The target is the toxin component of a MazF family toxin-antitoxin system from Enterococcus.

Target sequence: MDKPKEFPKQGDIITINFNPSAGREIQKRRPALVVSTDNYNLVTGLVAVCPITSTKKEHFIPLNENHQIKGYVNALQVKTLDYKARHWKKIEKATLSELGQVAQTINMIFSFDTLLGE

Starting minibinder: SRRERREREEREILAAVREFLRRLASGRSSFAENFRRFREALRRLYRRAGPELRRMLRIFHAQMVIQAANPESRRVLTEESMERIIRFAALEAQ

Co-folded model of the target and the binder:
Amino acid sequence: MDKPKEFPKQGDIITINFNPSAGREIQKRRPALVVSTDNYNLVTGLVAVCPITSTKKEHFIPLNENHQIKGYVNALQVKTLDYKARHWKKIEKATLSELGQVAQTINMIFSFDTLLGE
Amino acid sequence: SRRERREREEREILAAVREFLRRLASGRSSFAENFRRFREALRRLYRRAGPELRRMLRIFHAQMVIQAANPESRRVLTEESMERIIRFAALEAQ
């Protein structure tokens, strides 16, 4: 009865529109790594991503040279986007090692268990 | 029933969400000040909450912090999307 919906999956390297323009023109799509879980993405219609940039900086995770998308994953700037309202496309998958290093950096930045005082 | 309790607990979080969005729409205070008040409302609810609501609040609050940290992510802070995040948190807290 229910059709499978196309949605970004954890570990996908996608291109997605970060900056919705005021007009109807095609907005610039930029590469990003999907870090939110498949269940989160499906249930919420949202996706958490880390931008991929050509600029090397401390704590950025380099992508394997064999990838179609080149650059560094900026795990310091997780962004949550409504993928249903934005044009996006899956390009490839990150390696488990790349996803793991990104996840470790995100975990180090946020101390979720202490934020509510417990 | 467990379903009725969960629906009540989701409504309590949603009430805090609606107040946050109302304050943002008023334009009287900065995003940072309104978000601080929102987090304080969640803390007050947390202090009086039972175990299941506390689990829901931890999950929901973490998502709000992530979304608030980046200005582009703040665009998804609508009542519709925040309701879906509450529902996700309720499912994960079971």

All structures and binding effects described here are computed, and none has been measured.

## Trial 1: A49->G

The starting design is our current lead. Its A49 sits in a loop and makes no lasting contact with the target. In this model, A49->G appears to leave the binder no better or worse at binding.

Glycine makes no lasting contact either. Elsewhere, binder V65 picks up target F112, and binder R39 loses its hydrogen bond to the backbone of target L115. The missing methyl group probably had little to do with the interface. The lead is unchanged.

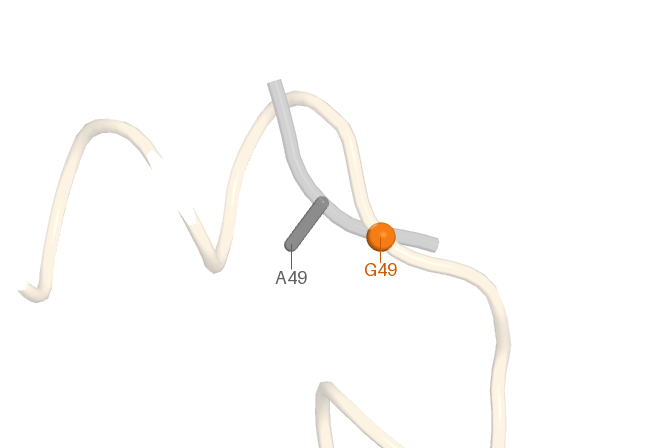
A49->G has no target residue near enough to draw; in the close-ups, the old side chain is gray, the new one orange and target residues blue. In every panel, a dashed line is a polar contact in that particular model; the text counts only contacts that most of the models share.

## Trial 2: R58->Y + R75->K

Binder R58, in helix 3, grazes target L116, while R75, in helix 4, lies near the similarly charged target R86. Compared with the current lead, the double mutant is predicted to be equivalent.

Y58 grazes L116 just as arginine did, and K75 has no stable partner. Both positions seem peripheral, although a paired change could hide opposing effects. Neither mutation is kept.

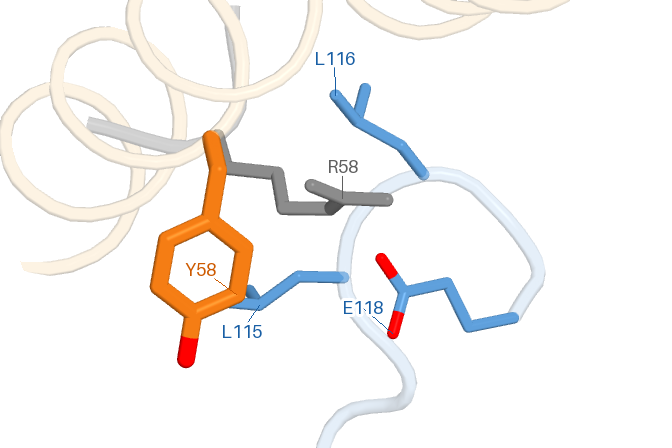
R58->Y is shown with target L115, L116 and E118.

## Trial 3: F88->L

F88, in the binder's helix 5, rests against target Y40 and T44. The F88->L variant's predicted grip on the target is looser than before.

The model cannot place this variant reliably, so we have no new contacts to read. Leucine is hydrophobic too, but it lacks the broad, flat face of phenylalanine, which may be needed to cover this patch. F88 stays.

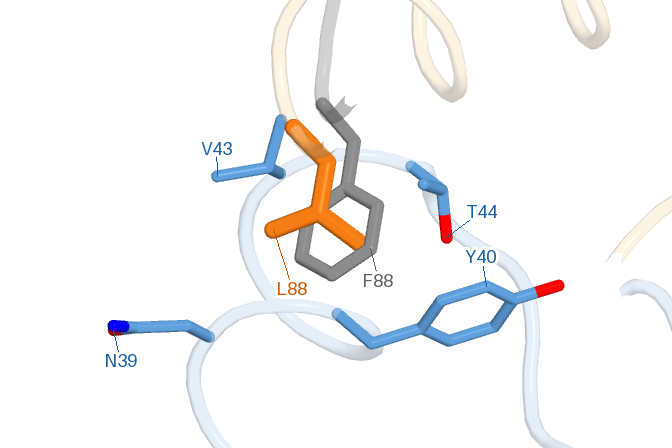
F88->L is shown with target N39, Y40, V43 and T44.

## Trial 4: R58->N

We return to binder R58 and its glancing contact with target L116. With R58->N, the binder is expected to bind just like the current lead.

Asparagine also brushes L116. Binder L42 and Y46 gain contacts with target L116 and G117, respectively, while binder R39 and V65 lose theirs with target L115, and binder I66 parts from target V78. These shifts may cancel, and position 58 seems to need neither length nor charge. The mutation is not adopted.

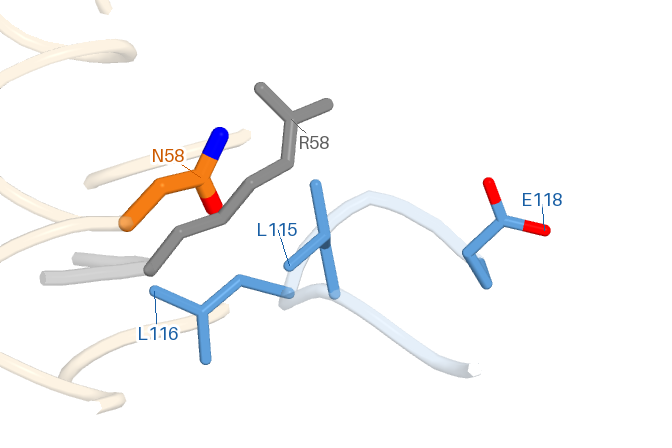
R58->N is shown with target L115, L116 and E118.

## Trial 5: I85->M

Binder I85, in helix 5, makes a hydrophobic contact with target L46. When it becomes methionine, the computed outcome for binding is essentially no change.

M85 lightly touches target Y40, T44 and L46, and binder R39 loses its bond to the target L115 backbone. The flexible side chain seems to trade a firm contact for diffuse ones of similar worth. We keep I85.

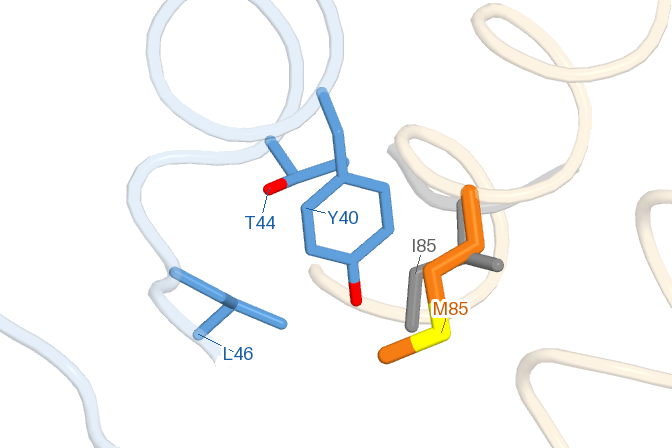
I85->M is shown with target Y40, T44 and L46.

## Trial 6: R75->Q

Binder R75 places its positive charge near target R86. In this model, R75->Q appears to leave binding neither stronger nor weaker.

The neutral glutamine skims target P20 and R86. Removing a repulsion ought to help in principle, but this one is probably mild, perhaps because water screens the charges. The lead stands.

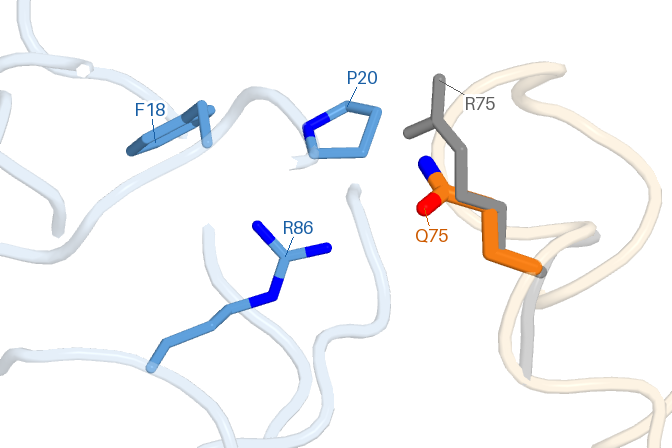
R75->Q is shown with target F18, P20 and R86.

## Trial 7: L42->V

L42, in the binder's helix 2, only just reaches target L116. Set against the current lead, L42->V comes out equivalent in predicted binding.

The shorter valine keeps the same faint contact, so leucine's extra carbon probably adds little at the interface. The mutation is not carried forward.

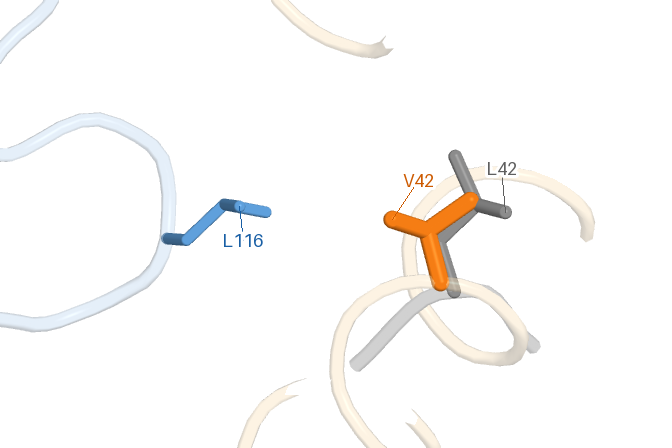
L42->V is shown with target L116.

## Trial 8: R58->N + Q67->Y

Both positions lie in the binder's helix 3. R58 grazes target L116, while Q67 hydrogen-bonds to target Y40 and leans on T80. This variant's modelled grip on the target is looser than before.

No trustworthy bound arrangement emerges. Since R58->N alone was neutral, suspicion falls on the tyrosine, though this trial cannot exclude an effect of the combination. Both mutations are dropped.

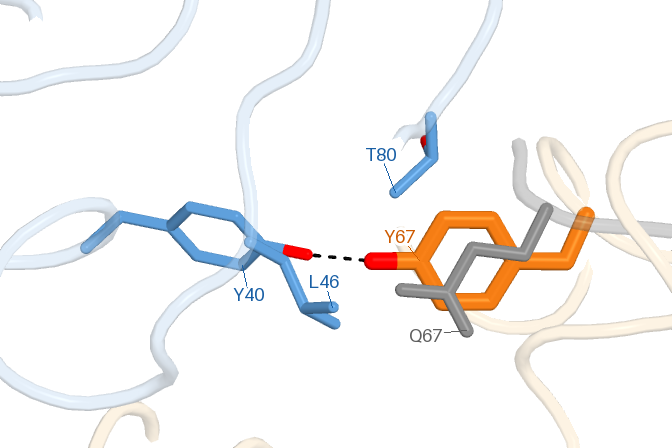
Q67->Y is shown with target Y40, L46 and T80.

## Trial 9: E92->T

Binder E92, near the end of helix 5, forms a hydrogen bond with target N39. With E92->T, the binder is predicted to hold the target more loosely.

The variant's position on the target is uncertain. Threonine can form hydrogen bonds, but it may be too short to reach N39, and its branching next to the backbone is less favorable in a helix. E92 remains.

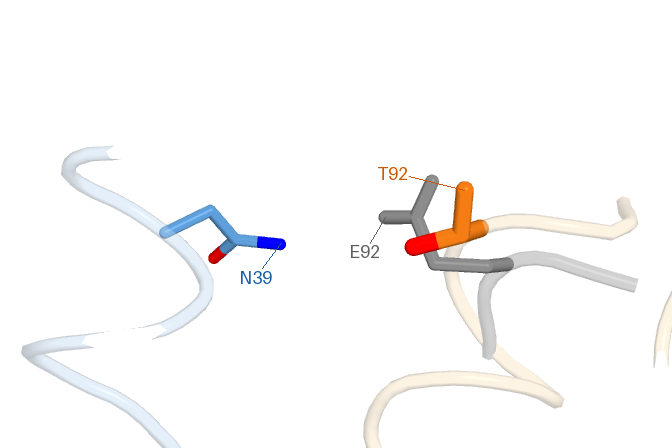
E92->T is shown with target N39.

## Trial 10: R84->I

Binder R84, also in helix 5, lies against target T44 and hydrogen-bonds to its backbone, but it is close to the positive target K84. When it becomes isoleucine, the computed outcome for binding is a decline.

Again the model settles on no dependable complex. Isoleucine removes the charge conflict, but it also gives up arginine's reach and hydrogen bonding, which plausibly matter more. R84 is retained.

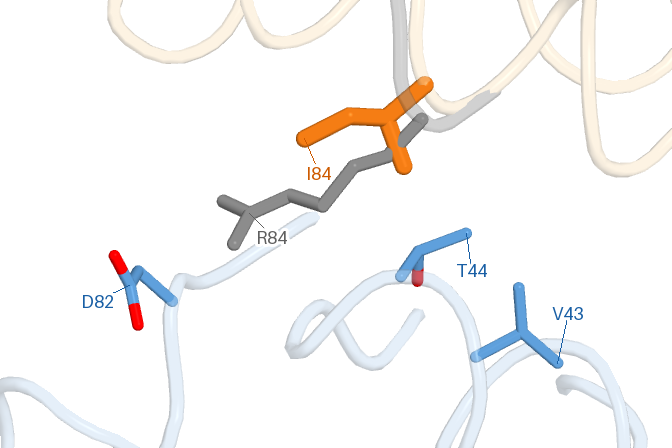
R84->I is shown with target V43, T44 and D82.

## Trial 11: N70->D

N70 sits in the loop between the binder's helices 3 and 4, touching target K79. In this model, N70->D appears to leave the binder far better at binding the target.

D70 forms a salt bridge with K79. Aspartate has nearly the shape of asparagine, so the likely explanation is that it adds a complementary charge at a spot already positioned against the lysine. This variant becomes the current lead.

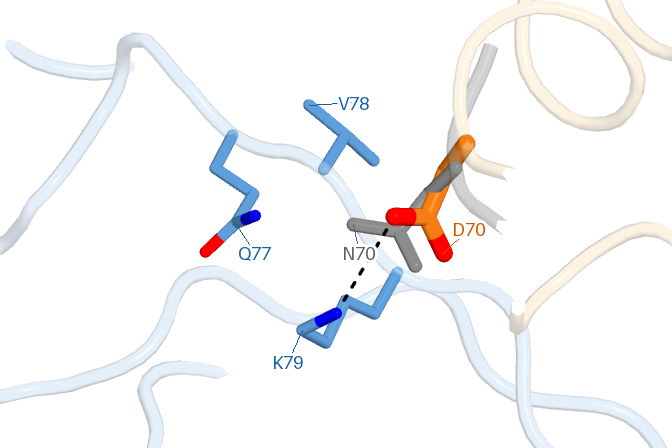
N70->D is shown with target Q77, V78 and K79.

## Trial 12: V65->A

In the current lead, binder V65 in helix 3 makes light contact with target F110. Relative to that lead, V65->A is predicted to be worse.

Alanine only brushes target F110 and L115, and binder Q63 loses its hydrogen bond to target Y40. The local contacts say little, but the smaller side chain may underfill this hydrophobic patch and let the helix shift. V65 stays.

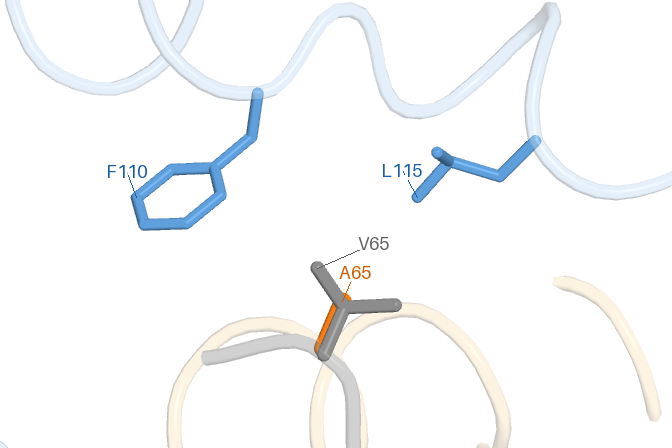
V65->A is shown with target F110 and L115.

## Trial 13: Q63->H

Binder Q63, in helix 3, both touches target Y40 and hydrogen-bonds to it. The Q63->H variant's predicted grip on the target is tighter than before.

H63 lies against Y40 without the hydrogen bond. A flat imidazole ring may suit the tyrosine's aromatic surface better than a flexible amide does, enough to outweigh the lost bond. Q63->H joins N70->D in the current lead.

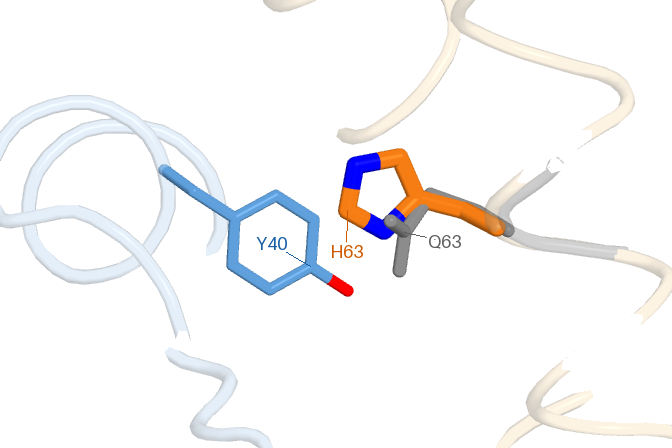
Q63->H is shown with target Y40.

## Trial 14: R43->I + Q67->H

Binder R43, in helix 2, now skims target L115 and L116, and binder Q67 still bonds to target Y40 and rests on T80. With both mutations, the binder is expected to bind more loosely.

Yet I43 settles against L115, H67 hydrogen-bonds to Y40 and T80 while still resting on the latter, and binder I85 gains contact with Y40. These contacts do not explain the decline, and we cannot assign it to either mutation. Neither is kept.

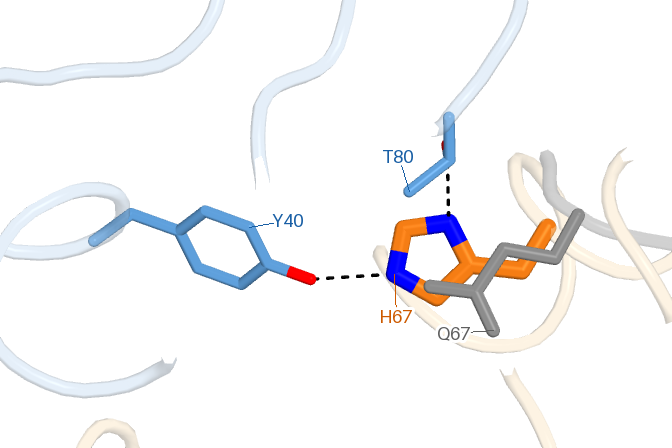
Q67->H is shown with target Y40 and T80.

## Trial 15: I66->L + V76->R

Binder I66, in helix 3, nestles among target V78, F110 and F112. Binder V76, in helix 4, contacts target L46 and T80. When both are changed, the computed outcome for binding is a large decline.

The model finds no convincing placement. Arginine brings a long, charged side chain to a largely nonpolar contact, and leucine branches differently from isoleucine in what may be a snug site. Either or both could be responsible. The lead is unchanged.

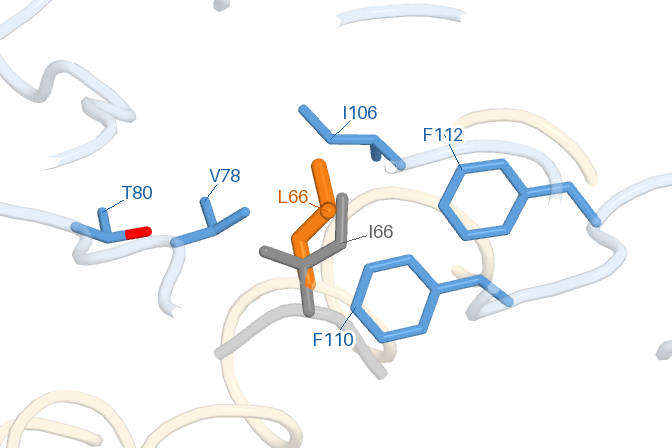
I66->L is shown with target V78, T80, I106, F110 and F112.

## Trial 16: Q67->Y

Here binder Q67, which bonds to target Y40 and touches T80, is changed by itself. In this model, Q67->Y appears to leave the binder far worse at binding the target.

Tyrosine preserves both interactions, so the contacts alone offer no explanation. One possibility is that a ring is hard to accommodate here, which would also fit the declines in trials 8 and 14. The mutation is rejected.

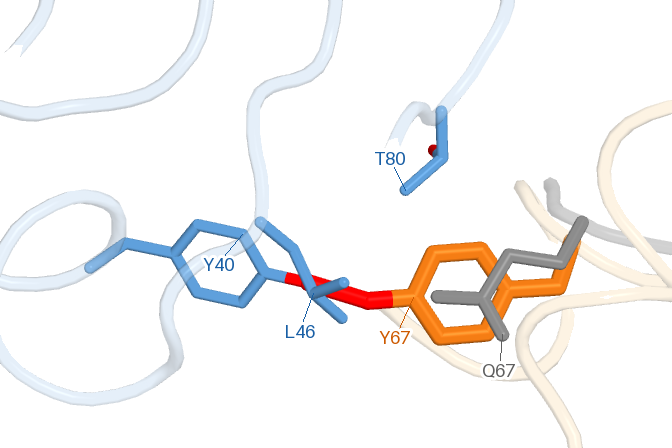
Q67->Y is shown with target Y40, L46 and T80.

## Trial 17: E72->S + I85->V

Binder E72, in helix 4, forms a salt bridge with target K79, and binder I85 touches target L46. Compared with the current lead, the pair of mutations is predicted to be equivalent.

S72 hydrogen-bonds to K79, and V85 rests against target T44 instead of L46. With binder D70 available to pair with the lysine, the charge at 72 may be dispensable. The lead stays as it is.

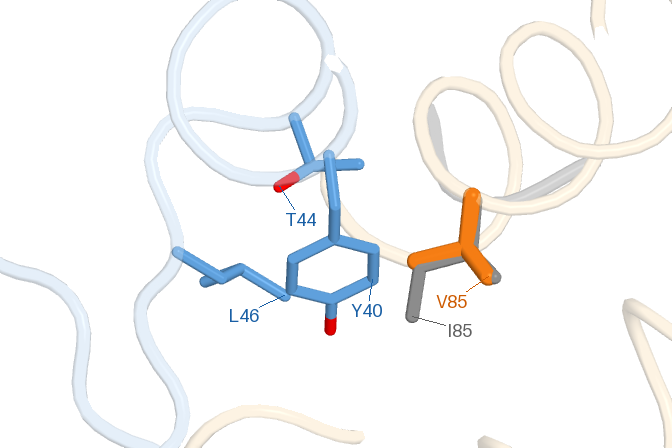
I85->V is shown with target Y40, T44 and L46.

## Trial 18: A62->R + Q67->I

In the binder's helix 3, A62 touches target F112, while Q67 engages target Y40 and T80. The double mutant's modelled grip on the target is tighter than before.

R62 keeps the F112 contact and adds a hydrogen bond to target N107. I67 stays against T80 without bonding to Y40, and binder I66 loses contact with target F110. Arginine's long stem can cover nonpolar surface while its tip reaches a polar partner, and isoleucine may suit the methyl group of T80. Neither mutation is tested alone, so the credit belongs to the pair, and both enter the current lead.

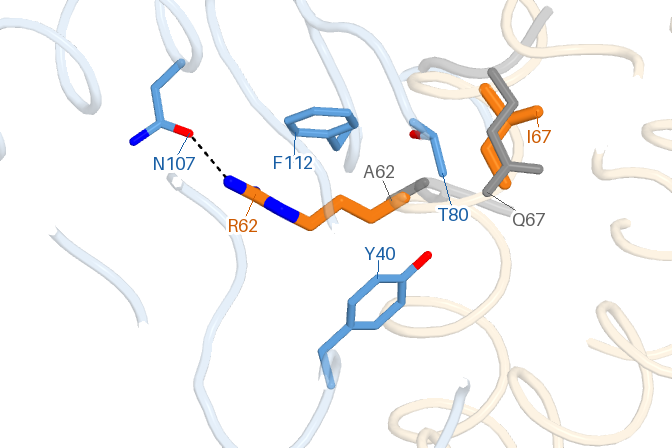
Q67->I + A62->R is shown with target Y40, T80, N107 and F112.

## Trial 19: V65->L

Binder V65 now contacts target F110, F112 and L115. With V65->L, the binder is expected to bind just like the current lead.

L65 keeps F112 and L115 but gives up F110, which binder I66 regains. Taken with the alanine result, this suggests that the site needs some hydrophobic bulk but tolerates different shapes. We keep valine.

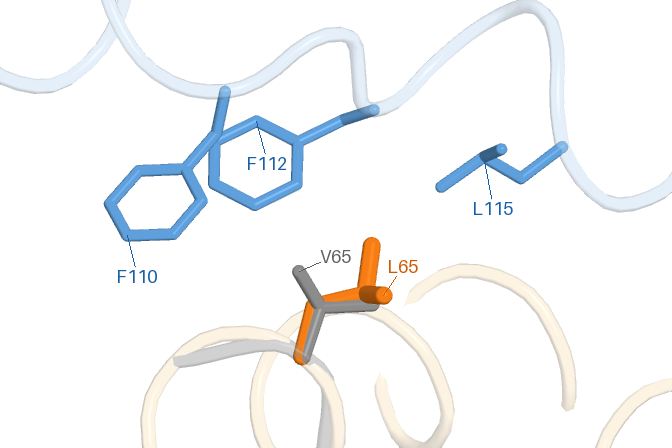
V65->L is shown with target F110, F112 and L115.

## The final design and the target's preferences

The best design overall carries A62->R + Q63->H + Q67->I + N70->D. It is predicted to bind far better than the starting design, and its interface is modelled with confidence.

Final sequence: SRRERREREEREILAAVREFLRRLASGRSSFAENFRRFREALRRLYRRAGPELRRMLRIFHRHMVIIAADPESRRVLTEESMERIIRFAALEAQ

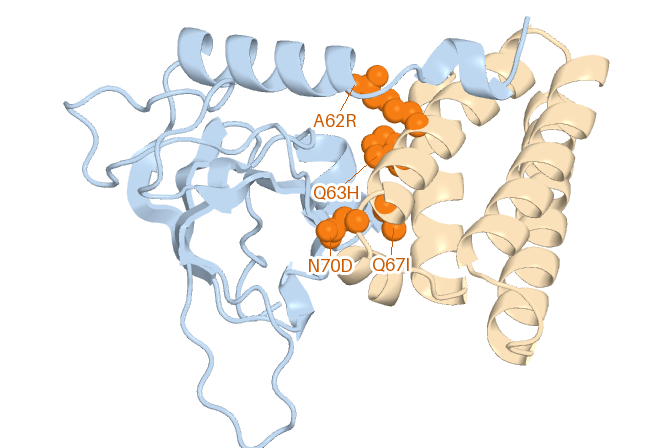
The whole final complex is shown with the target in pale blue, the binder in pale orange and the side chains that differ from the start as orange spheres.

The predictions favor hydrophobic coverage of target V78, F110, F112, L115 and L116, supplied largely by helix 3. Binder position 65 does well with valine or leucine, supported by H61, I66 and A69, with R43 and Y46 reaching L116 from helix 2. Around target Y40, T44, L46 and T80, they favor histidine at binder position 63 and phenylalanine at 88, with V76 and I85 providing further nonpolar contact.

Among polar interactions, the clearest computed gain comes from aspartate at binder position 70, opposite target K79. Arginine at 62, reaching target N107, is favored together with isoleucine at 67. R84 and E92 are worth retaining, although their original hydrogen bonds are not evident in the final model. Binder positions 42, 49, 58, 72, 75 and 85 appear tolerant of the substitutions tried.

The predictions argue against shrinking binder positions 65 or 88, putting short, branched residues at 84 or 92, and placing tyrosine at 67. They also disfavor the pairs I66->L + V76->R and R43->I + Q67->H. On this target, matching charge and shape appears to count for more than simply adding hydrogen bonds.